# Editing a nanobody against a helical site on a DUF1617 protein

The target, a DUF1617 family protein from Bacillaceae, presents a helical surface where hydrophobic side chains lie among hydroxyls, amides and charges. A binder must cover the greasy parts without stranding polar groups that would otherwise bond to water.

Target sequence: MNVSIKHAYLGQVTSLLFDLALKGKESRHRTRFIKLLTERSQDVEEQRKALAEEHAEKDSDGKPAVENEKYVIVDQQAFHDDYEELLNESFVIDGGDHQEMLKTIKRVLDECDKNFSGQEAVVYDYICEQFEGGDE

Starting nanobody: QVQLQESGGGLVQPGGSLRLSCAASGSDFLIYRMGWYRQAPGKQREQVATIVIVSLKKYADSVKGRFTISRDNAKNTVYLQMNSLKPEDTAVYYCNAIYFDKDDELRESWGQGTQVTVSS

Predicted starting complex, target first:
Amino acid sequence: MNVSIKHAYLGQVTSLLFDLALKGKESRHRTRFIKLLTERSQDVEEQRKALAEEHAEKDSDGKPAVENEKYVIVDQQAFHDDYEELLNESFVIDGGDHQEMLKTIKRVLDECDKNFSGQEAVVYDYICEQFEGGDE
Amino acid sequence: QVQLQESGGGLVQPGGSLRLSCAASGSDFLIYRMGWYRQAPGKQREQVATIVIVSLKKYADSVKGRFTISRDNAKNTVYLQMNSLKPEDTAVYYCNAIYFDKDDELRESWGQGTQVTVSS
Repeated sequence: MNVSIKHAYLGQVTSLLFDLALKGKESRHRTRFIKLLTERSQDVEEQRKALAEEHAEKDSDGKPAVENEKYVIVDQQAFHDDYEELLNESFVIDGGDHQEMLKTIKRVLDECDKNFSGQEAVVYDYICEQFEGGDE
Repeated sequence: QVQLQESGGGLVQPGGSLRLSCAASGSDFLIYRMGWYRQAPGKQREQVATIVIVSLKKYADSVKGRFTISRDNAKNTVYLQMNSLKPEDTAVYYCNAIYFDKDDELRESWGQGTQVTVSS
């Protein structure tokens, strides 16, 4: 089973899973899965910073110009396009050593009786779809 | 229990800036839900900002565009950058953590608070 999660959804999927009332093996596997998503999110943020630096105006020393603790972006549209591409890339979790965890999360999502509405329902549908494609 | 210690409060003029820090104990800081709350004299404590992972941030309407929450997972620290401060921002600011204990039950911890005063 392989599960693919777009970078844009890492935070919302993490928040949804965090709020589930689980115990025992289900809670341990949920916490392990959240840790993977959070570690990838840290990597994605490092990549965002590198993109921002690449697009930053340079000062007289050749260093990125900074205002209010943010890079001064020369071409906002170019940076936006690169960042959107990064957010549309996916974190792929290979079932290998994670197979039992992924099976647990799939079962938790399939058997979830929590009512979701609004944006939470969109996130729930999204993550459920990612586990449906991974039955290999 | 997770222990929280705030710092960075003080007196500042309107329009000024402050940066609050909150150091958290524990080995699982990466997965804590962190937040900043504030309480003015005679008022209820209110949520200012929360952060899940490095990128999922939420703000009270009264601070959007002026305050930024962030976290440094290597230092077990969460920050609140407060810009364009107004007298109405005067309050004690509290750090908050929601986390799973060793039995995987949700727990909540609060810091002692740090005073922010915005006055001429």

Both chains are numbered sequentially, without an antibody numbering scheme. Every structure and outcome here is a computed prediction, untested by experiment.

Initially, the binder's CDR1 and CDR3 loops surround target Phe18, while CDR2 reaches from target Leu10 to Glu45. Each design is compared with the parent, the best design so far.

## Ile53 to Pro and Leu56 to Ile

Predicted binding is weaker, and the edits are dropped. In CDR2, Ile53 lies against target Leu10, Gly11, Thr14, Thr38 and Ser41, and Leu56 against Gly11 and Gln12. The variant has no reliable placement. Proline may distort the loop, but either edit could be responsible.

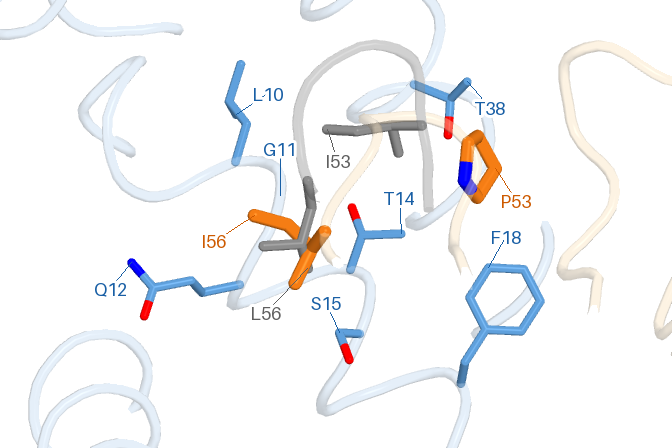
Ile53 to Pro and Leu56 to Ile near target Gly11, Gln12 and Thr14, with old side chains gray, new ones orange and target residues blue. The close-ups each come from a single predicted structure, whose polar contacts are dashed; a bond that most other predictions lack is treated as absent in the text.

## Val54 to His

Predicted binding is about the same, so valine stays. This CDR2 residue touches target Gln42 and Glu45. Histidine keeps the Glu45 contact and hydrogen-bonds to Gln42, but binder Ile53 and Asp104 lose contacts, possibly cancelling the gain.

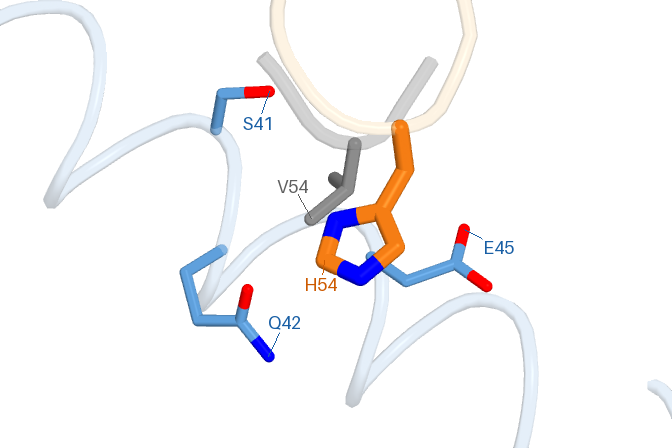
Val54 to His beside target Ser41, Gln42 and Glu45.

## Ile53 to Gln and Glu105 to Lys

This design comes out ahead in the prediction and becomes the parent. Where isoleucine only made nonpolar contact, glutamine hydrogen-bonds to the target's Gly11 backbone and to Thr14, Thr38 and Ser41. In CDR3, Glu105 had no steady partner, and lysine only grazes target Ser27. An amide suits a hydroxyl-rich patch, making Gln53 the likelier contributor, though it is not tested alone.

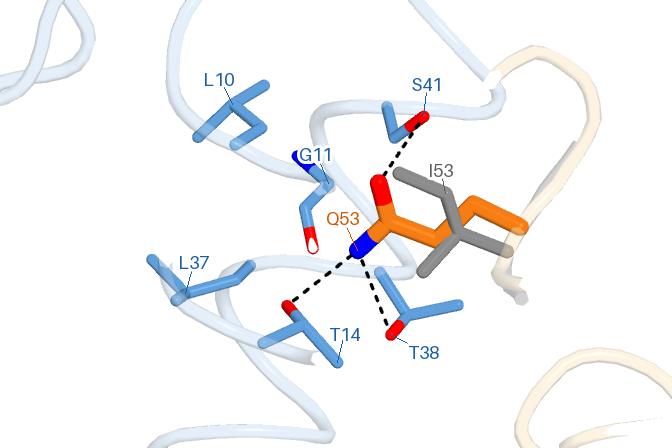
Ile53 to Gln among target Gly11, Thr14, Thr38 and Ser41.

## Val52 to Ser and Phe100 to Ser

Predicted binding is much weaker, with no dependable pose, and the parent stands. Val52 in CDR2 rests on target Thr14, while Phe100 in CDR3 covers Phe18, Thr31 and Ile34. Small, polar serines probably cannot replace that nonpolar surface.

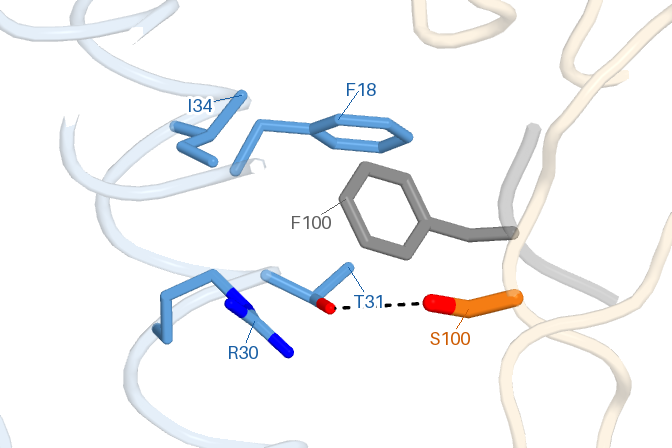
Phe100 to Ser near target Phe18, Arg30, Thr31 and Ile34.

## Gln53 to Leu and Asp104 to Gln

The pair falls far behind in the prediction and is discarded. Leucine occupies glutamine's patch without its hydrogen bonds. In CDR3, Asp104 had a backbone hydrogen bond to target Ser27 and touched Arg28 and Thr31; Gln104 merely contacts Ser27. Both lost bonding and lost negative charge beside an arginine could matter.

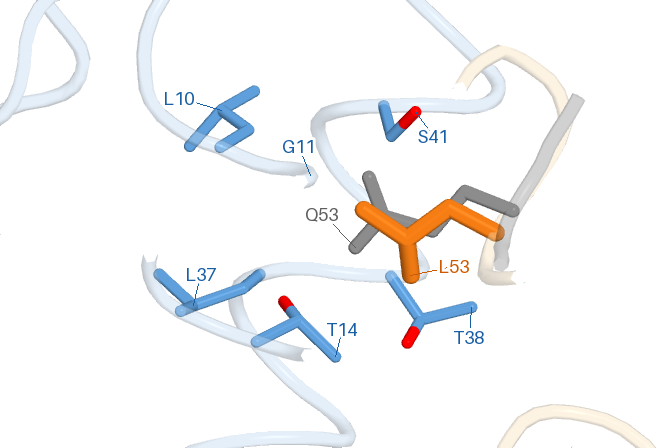
Gln53 to Leu among target Leu10, Thr14, Thr38 and Ser41.

## Ile31 to Ser

This design is predicted to bind more weakly, so isoleucine remains. From CDR1 it leans on target Lys35 and Thr38, whereas serine only brushes Phe18 and Thr38. Binder Asn73 and Asp104 also lose hydrogen bonds, although Lys58 gains one. Serine seems too short to reach lysine's hydrocarbon stem.

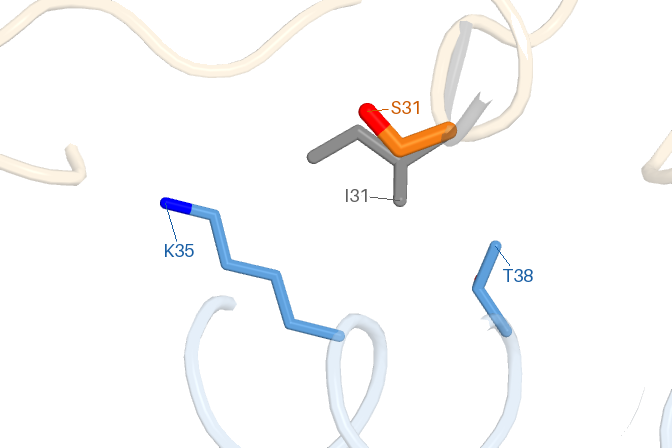
Ile31 to Ser beside target Lys35 and Thr38.

## Val54 to Gly

Predicted binding is far weaker, and the edit is rejected. Valine contacts target Glu45 in the parent, but the glycine variant cannot be placed with confidence. Removing the side chain may both sacrifice that contact and loosen CDR2.

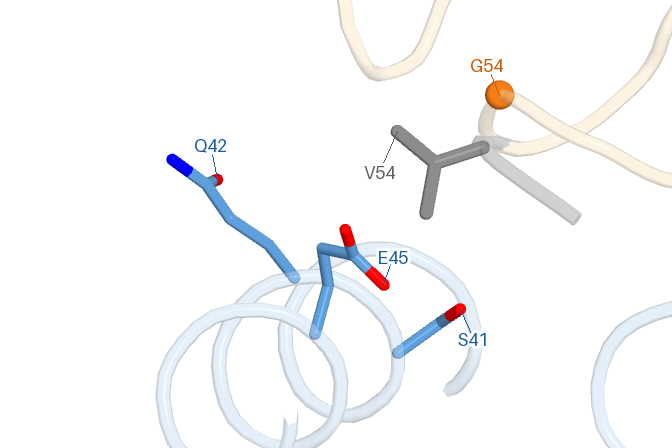
Val54 to Gly near target Ser41, Gln42 and Glu45.

## Leu30 to Ile and Val54 to Ile

The prediction is essentially level, and the parent is retained. Leu30 in CDR1 meets target Thr38 and Gln42, while isoleucine just skims Thr38. Ile54 preserves valine's contact with Glu45. Together, these conservative swaps appear tolerated.

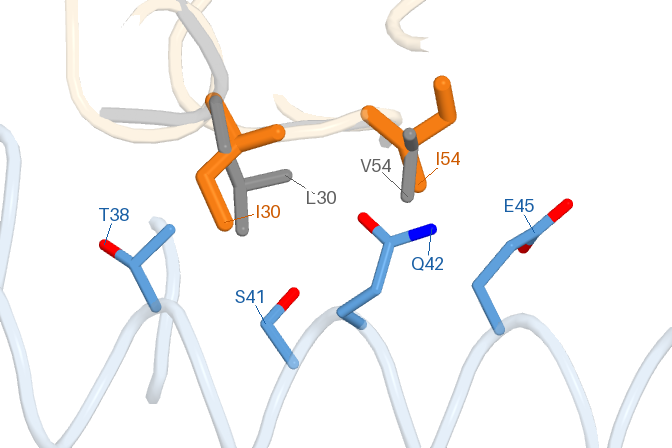
Leu30 to Ile and Val54 to Ile near target Thr38, Gln42 and Glu45.

## Gln53 to Arg and Leu106 to Val

This design comes out far behind in the prediction and is set aside. No trustworthy pose remains. Arginine may be too long for glutamine's hydrogen-bonding niche, and valine may fall short of target Phe18, which Leu106 reaches from CDR3.

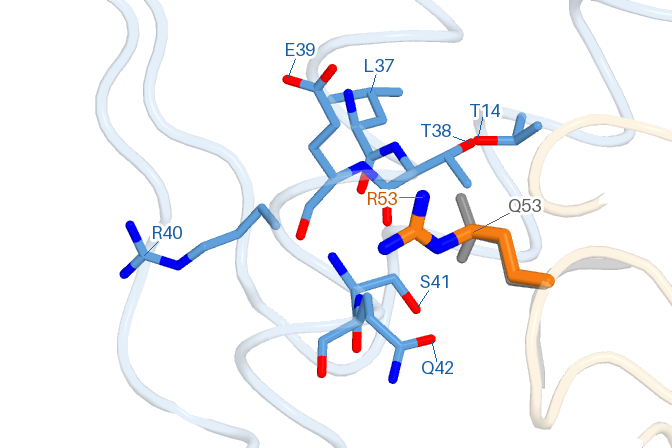
Gln53 to Arg, laid onto the parent's pose, near target Thr14, Thr38 and Ser41.

## Phe100 to Thr

Predicted binding is weaker, so phenylalanine stays. Its ring spans target Phe18, Thr31 and Ile34, whereas threonine makes only glancing contact with Phe18 and Thr31. This single edit suggests that the patch needs a broad nonpolar side chain.

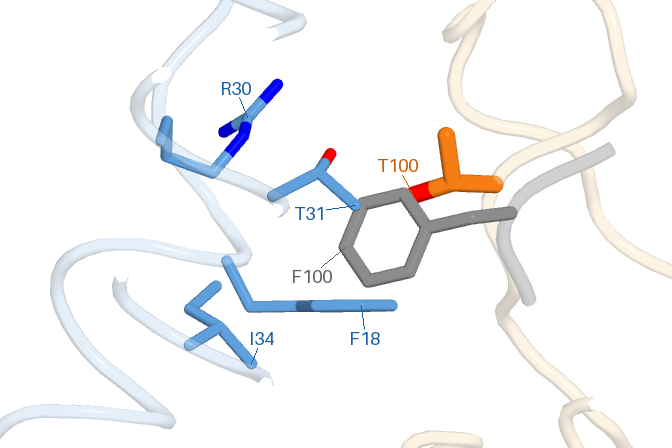
Phe100 to Thr facing target Phe18, Thr31 and Ile34.

## Ile98 to Asp

This design is predicted to bind much more tightly and takes over as the parent. Both side chains touch target Phe18 from CDR3. Elsewhere, binder Lys58 gains a hydrogen bond to target Ser15, and binder Asn73 loses one to Gln42. The gain belongs to this edit, but the contacts do not explain its size.

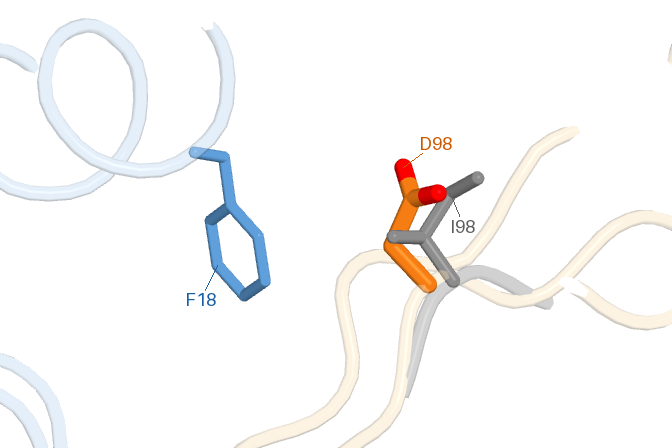
Ile98 to Asp beside target Phe18.

## Val54 to Thr and Phe100 to Tyr

Predicted binding is much weaker, no convincing pose emerges, and neither edit is kept. Each introduces a hydroxyl at a packing contact: position 54 against target Glu45, and position 100 against Phe18, Thr31 and Ile34. Burying an unpaired hydroxyl could be costly at either.

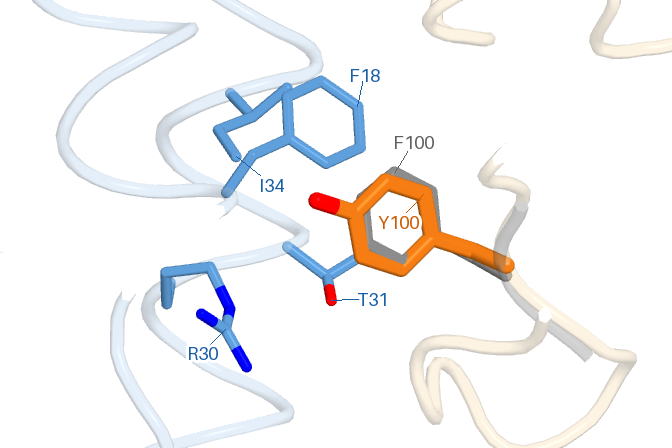
Phe100 to Tyr near target Phe18, Thr31 and Ile34.

## Tyr32 to Pro

The design comes out behind in the prediction, so tyrosine is retained. Tyr32 in CDR1 hardly meets target Phe18, whereas proline presses against Phe18, Ile34 and Thr38. However, binder Ile31 leaves target Lys35 and Thr38, and binder Gln53 loses its bond to the Gly11 backbone. Proline apparently gains contact at the expense of other residues.

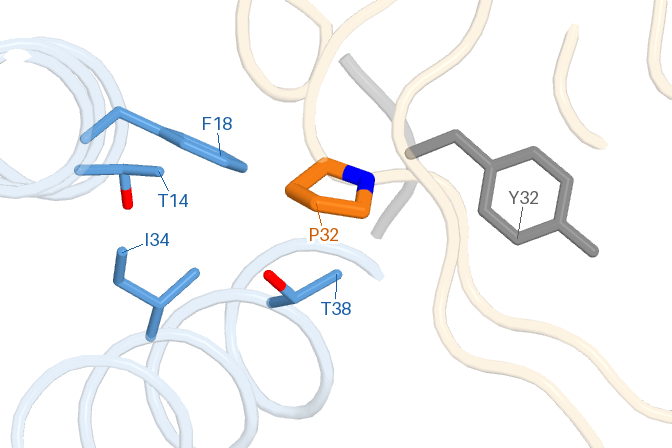
Tyr32 to Pro near target Phe18, Ile34 and Thr38, with the old binder laid onto the new pose.

## Val54 to Tyr

This variant is predicted to bind more weakly and is not adopted. Tyrosine extends valine's contact with target Glu45 to Ser41 and Gln42, but the binder shifts. Binder Arg33 loses its salt bridge to target Asp19, and binder Ile31 its packing. Since histidine was tolerated in an earlier parent, tyrosine may exceed the available room.

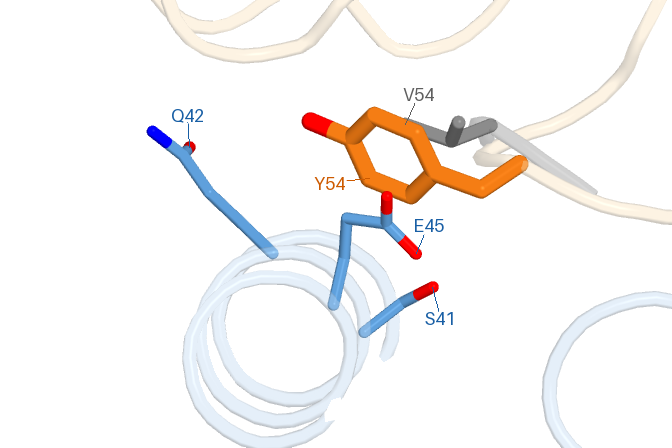
Val54 to Tyr against target Ser41, Gln42 and Glu45.

## Ile31 to Leu and Asp98 to Phe

Predicted binding is far weaker, leaving the parent in place. Leucine keeps isoleucine's contacts with target Lys35 and Thr38 and adds Ile34, while Phe98 still touches target Phe18. These contacts reveal no cause, but the earlier gain from aspartate makes its removal the main suspect.

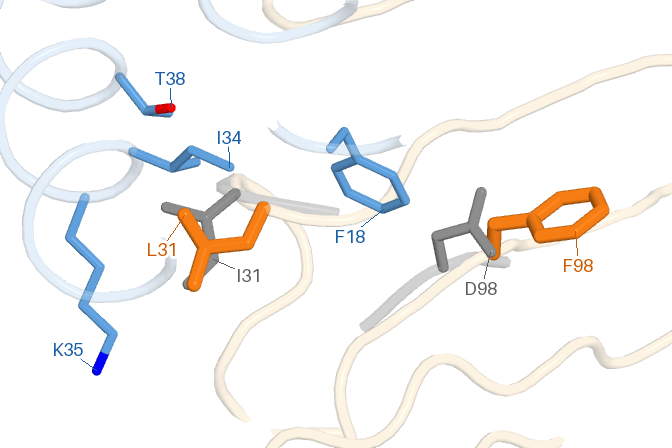
Ile31 to Leu and Asp98 to Phe near target Phe18, Ile34, Lys35 and Thr38.

## Arg33 to His and Leu106 to Glu

The design lands far behind in the prediction, without a credible pose, and is dropped. Arg33 in CDR1 lies along target Phe18 and forms a salt bridge with Asp19, which shorter, mostly neutral histidine is unlikely to reproduce. Glutamate also brings charge to Leu106's nonpolar contact with Phe18. Either could account for the loss.

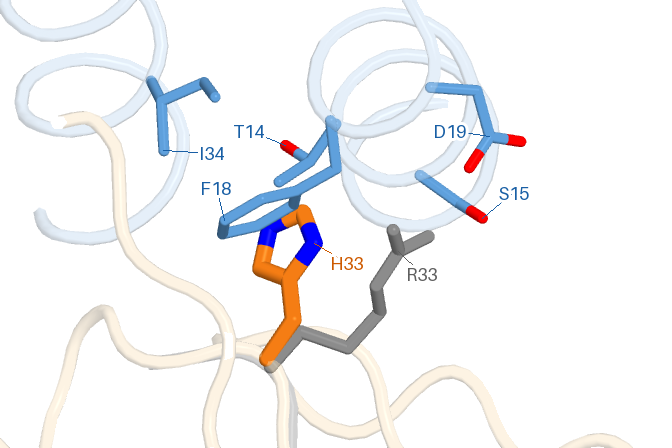
Arg33 to His, laid onto the parent's pose, near target Phe18 and Asp19.

## Leu56 to Phe and Lys57 to Thr

Predicted binding is stronger, and both CDR2 edits are carried forward. Phenylalanine keeps leucine's contacts with target Gly11 and Gln12 and reaches Ser15; position 57 has no steady partner before or after. Binder Arg33 gains a hydrogen bond to the Phe18 backbone and binder Val52 packs more widely, although hydrogen bonds to target Thr38 and Ser15 disappear. A flat ring plausibly suits the surface that glycine leaves open, but the edits are not separated.

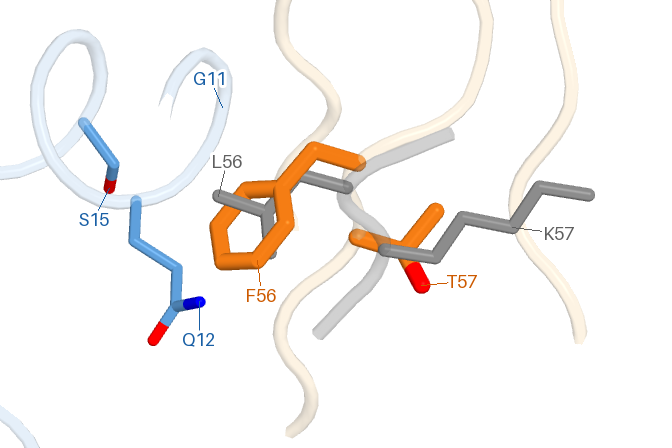
Leu56 to Phe and Lys57 to Thr near target Gly11, Gln12 and Ser15.

## What this target wants

That last design is the best overall, predicted to bind much more tightly than the start through a confidently modelled interface. It carries Gln53, Phe56, Thr57, Asp98 and Lys105.

Final nanobody: QVQLQESGGGLVQPGGSLRLSCAASGSDFLIYRMGWYRQAPGKQREQVATIVQVSFTKYADSVKGRFTISRDNAKNTVYLQMNSLKPEDTAVYYCNADYFDKDDKLRESWGQGTQVTVSS

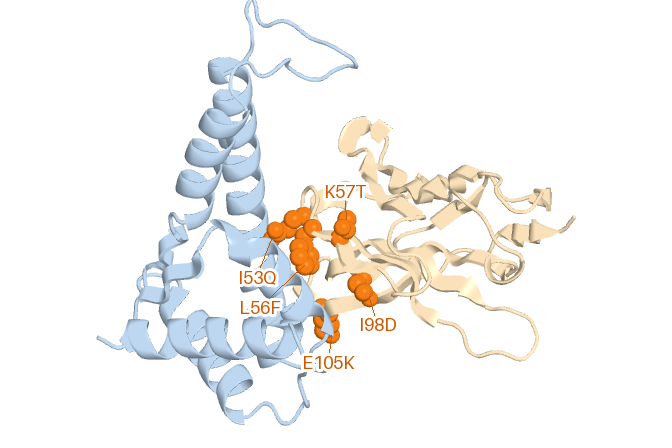
The final complex, with the target pale blue, the binder pale orange and side chains that differ from the start as orange spheres.

The predictions favor surrounding target Phe18 with binder Val52, Phe100, Leu106 and Arg33, whose charge pairs with target Asp19. They strongly favor aspartate over isoleucine at binder position 98, for reasons that remain unclear. The polar patch around target Thr14 appears to suit an amide at binder position 53, and the surface at Gly11 a ring at 56, though both arrived with companion edits. Binder positions 31 and 54 do well with moderately sized hydrophobic side chains. At the margins, binder Asp104 and Lys58 form salt bridges with target Lys35 and Glu120.

The predictions argue against shrinking binder residues 31, 54 or 100, and against proline at 32 or tyrosine at 54, where added contact displaces existing interactions.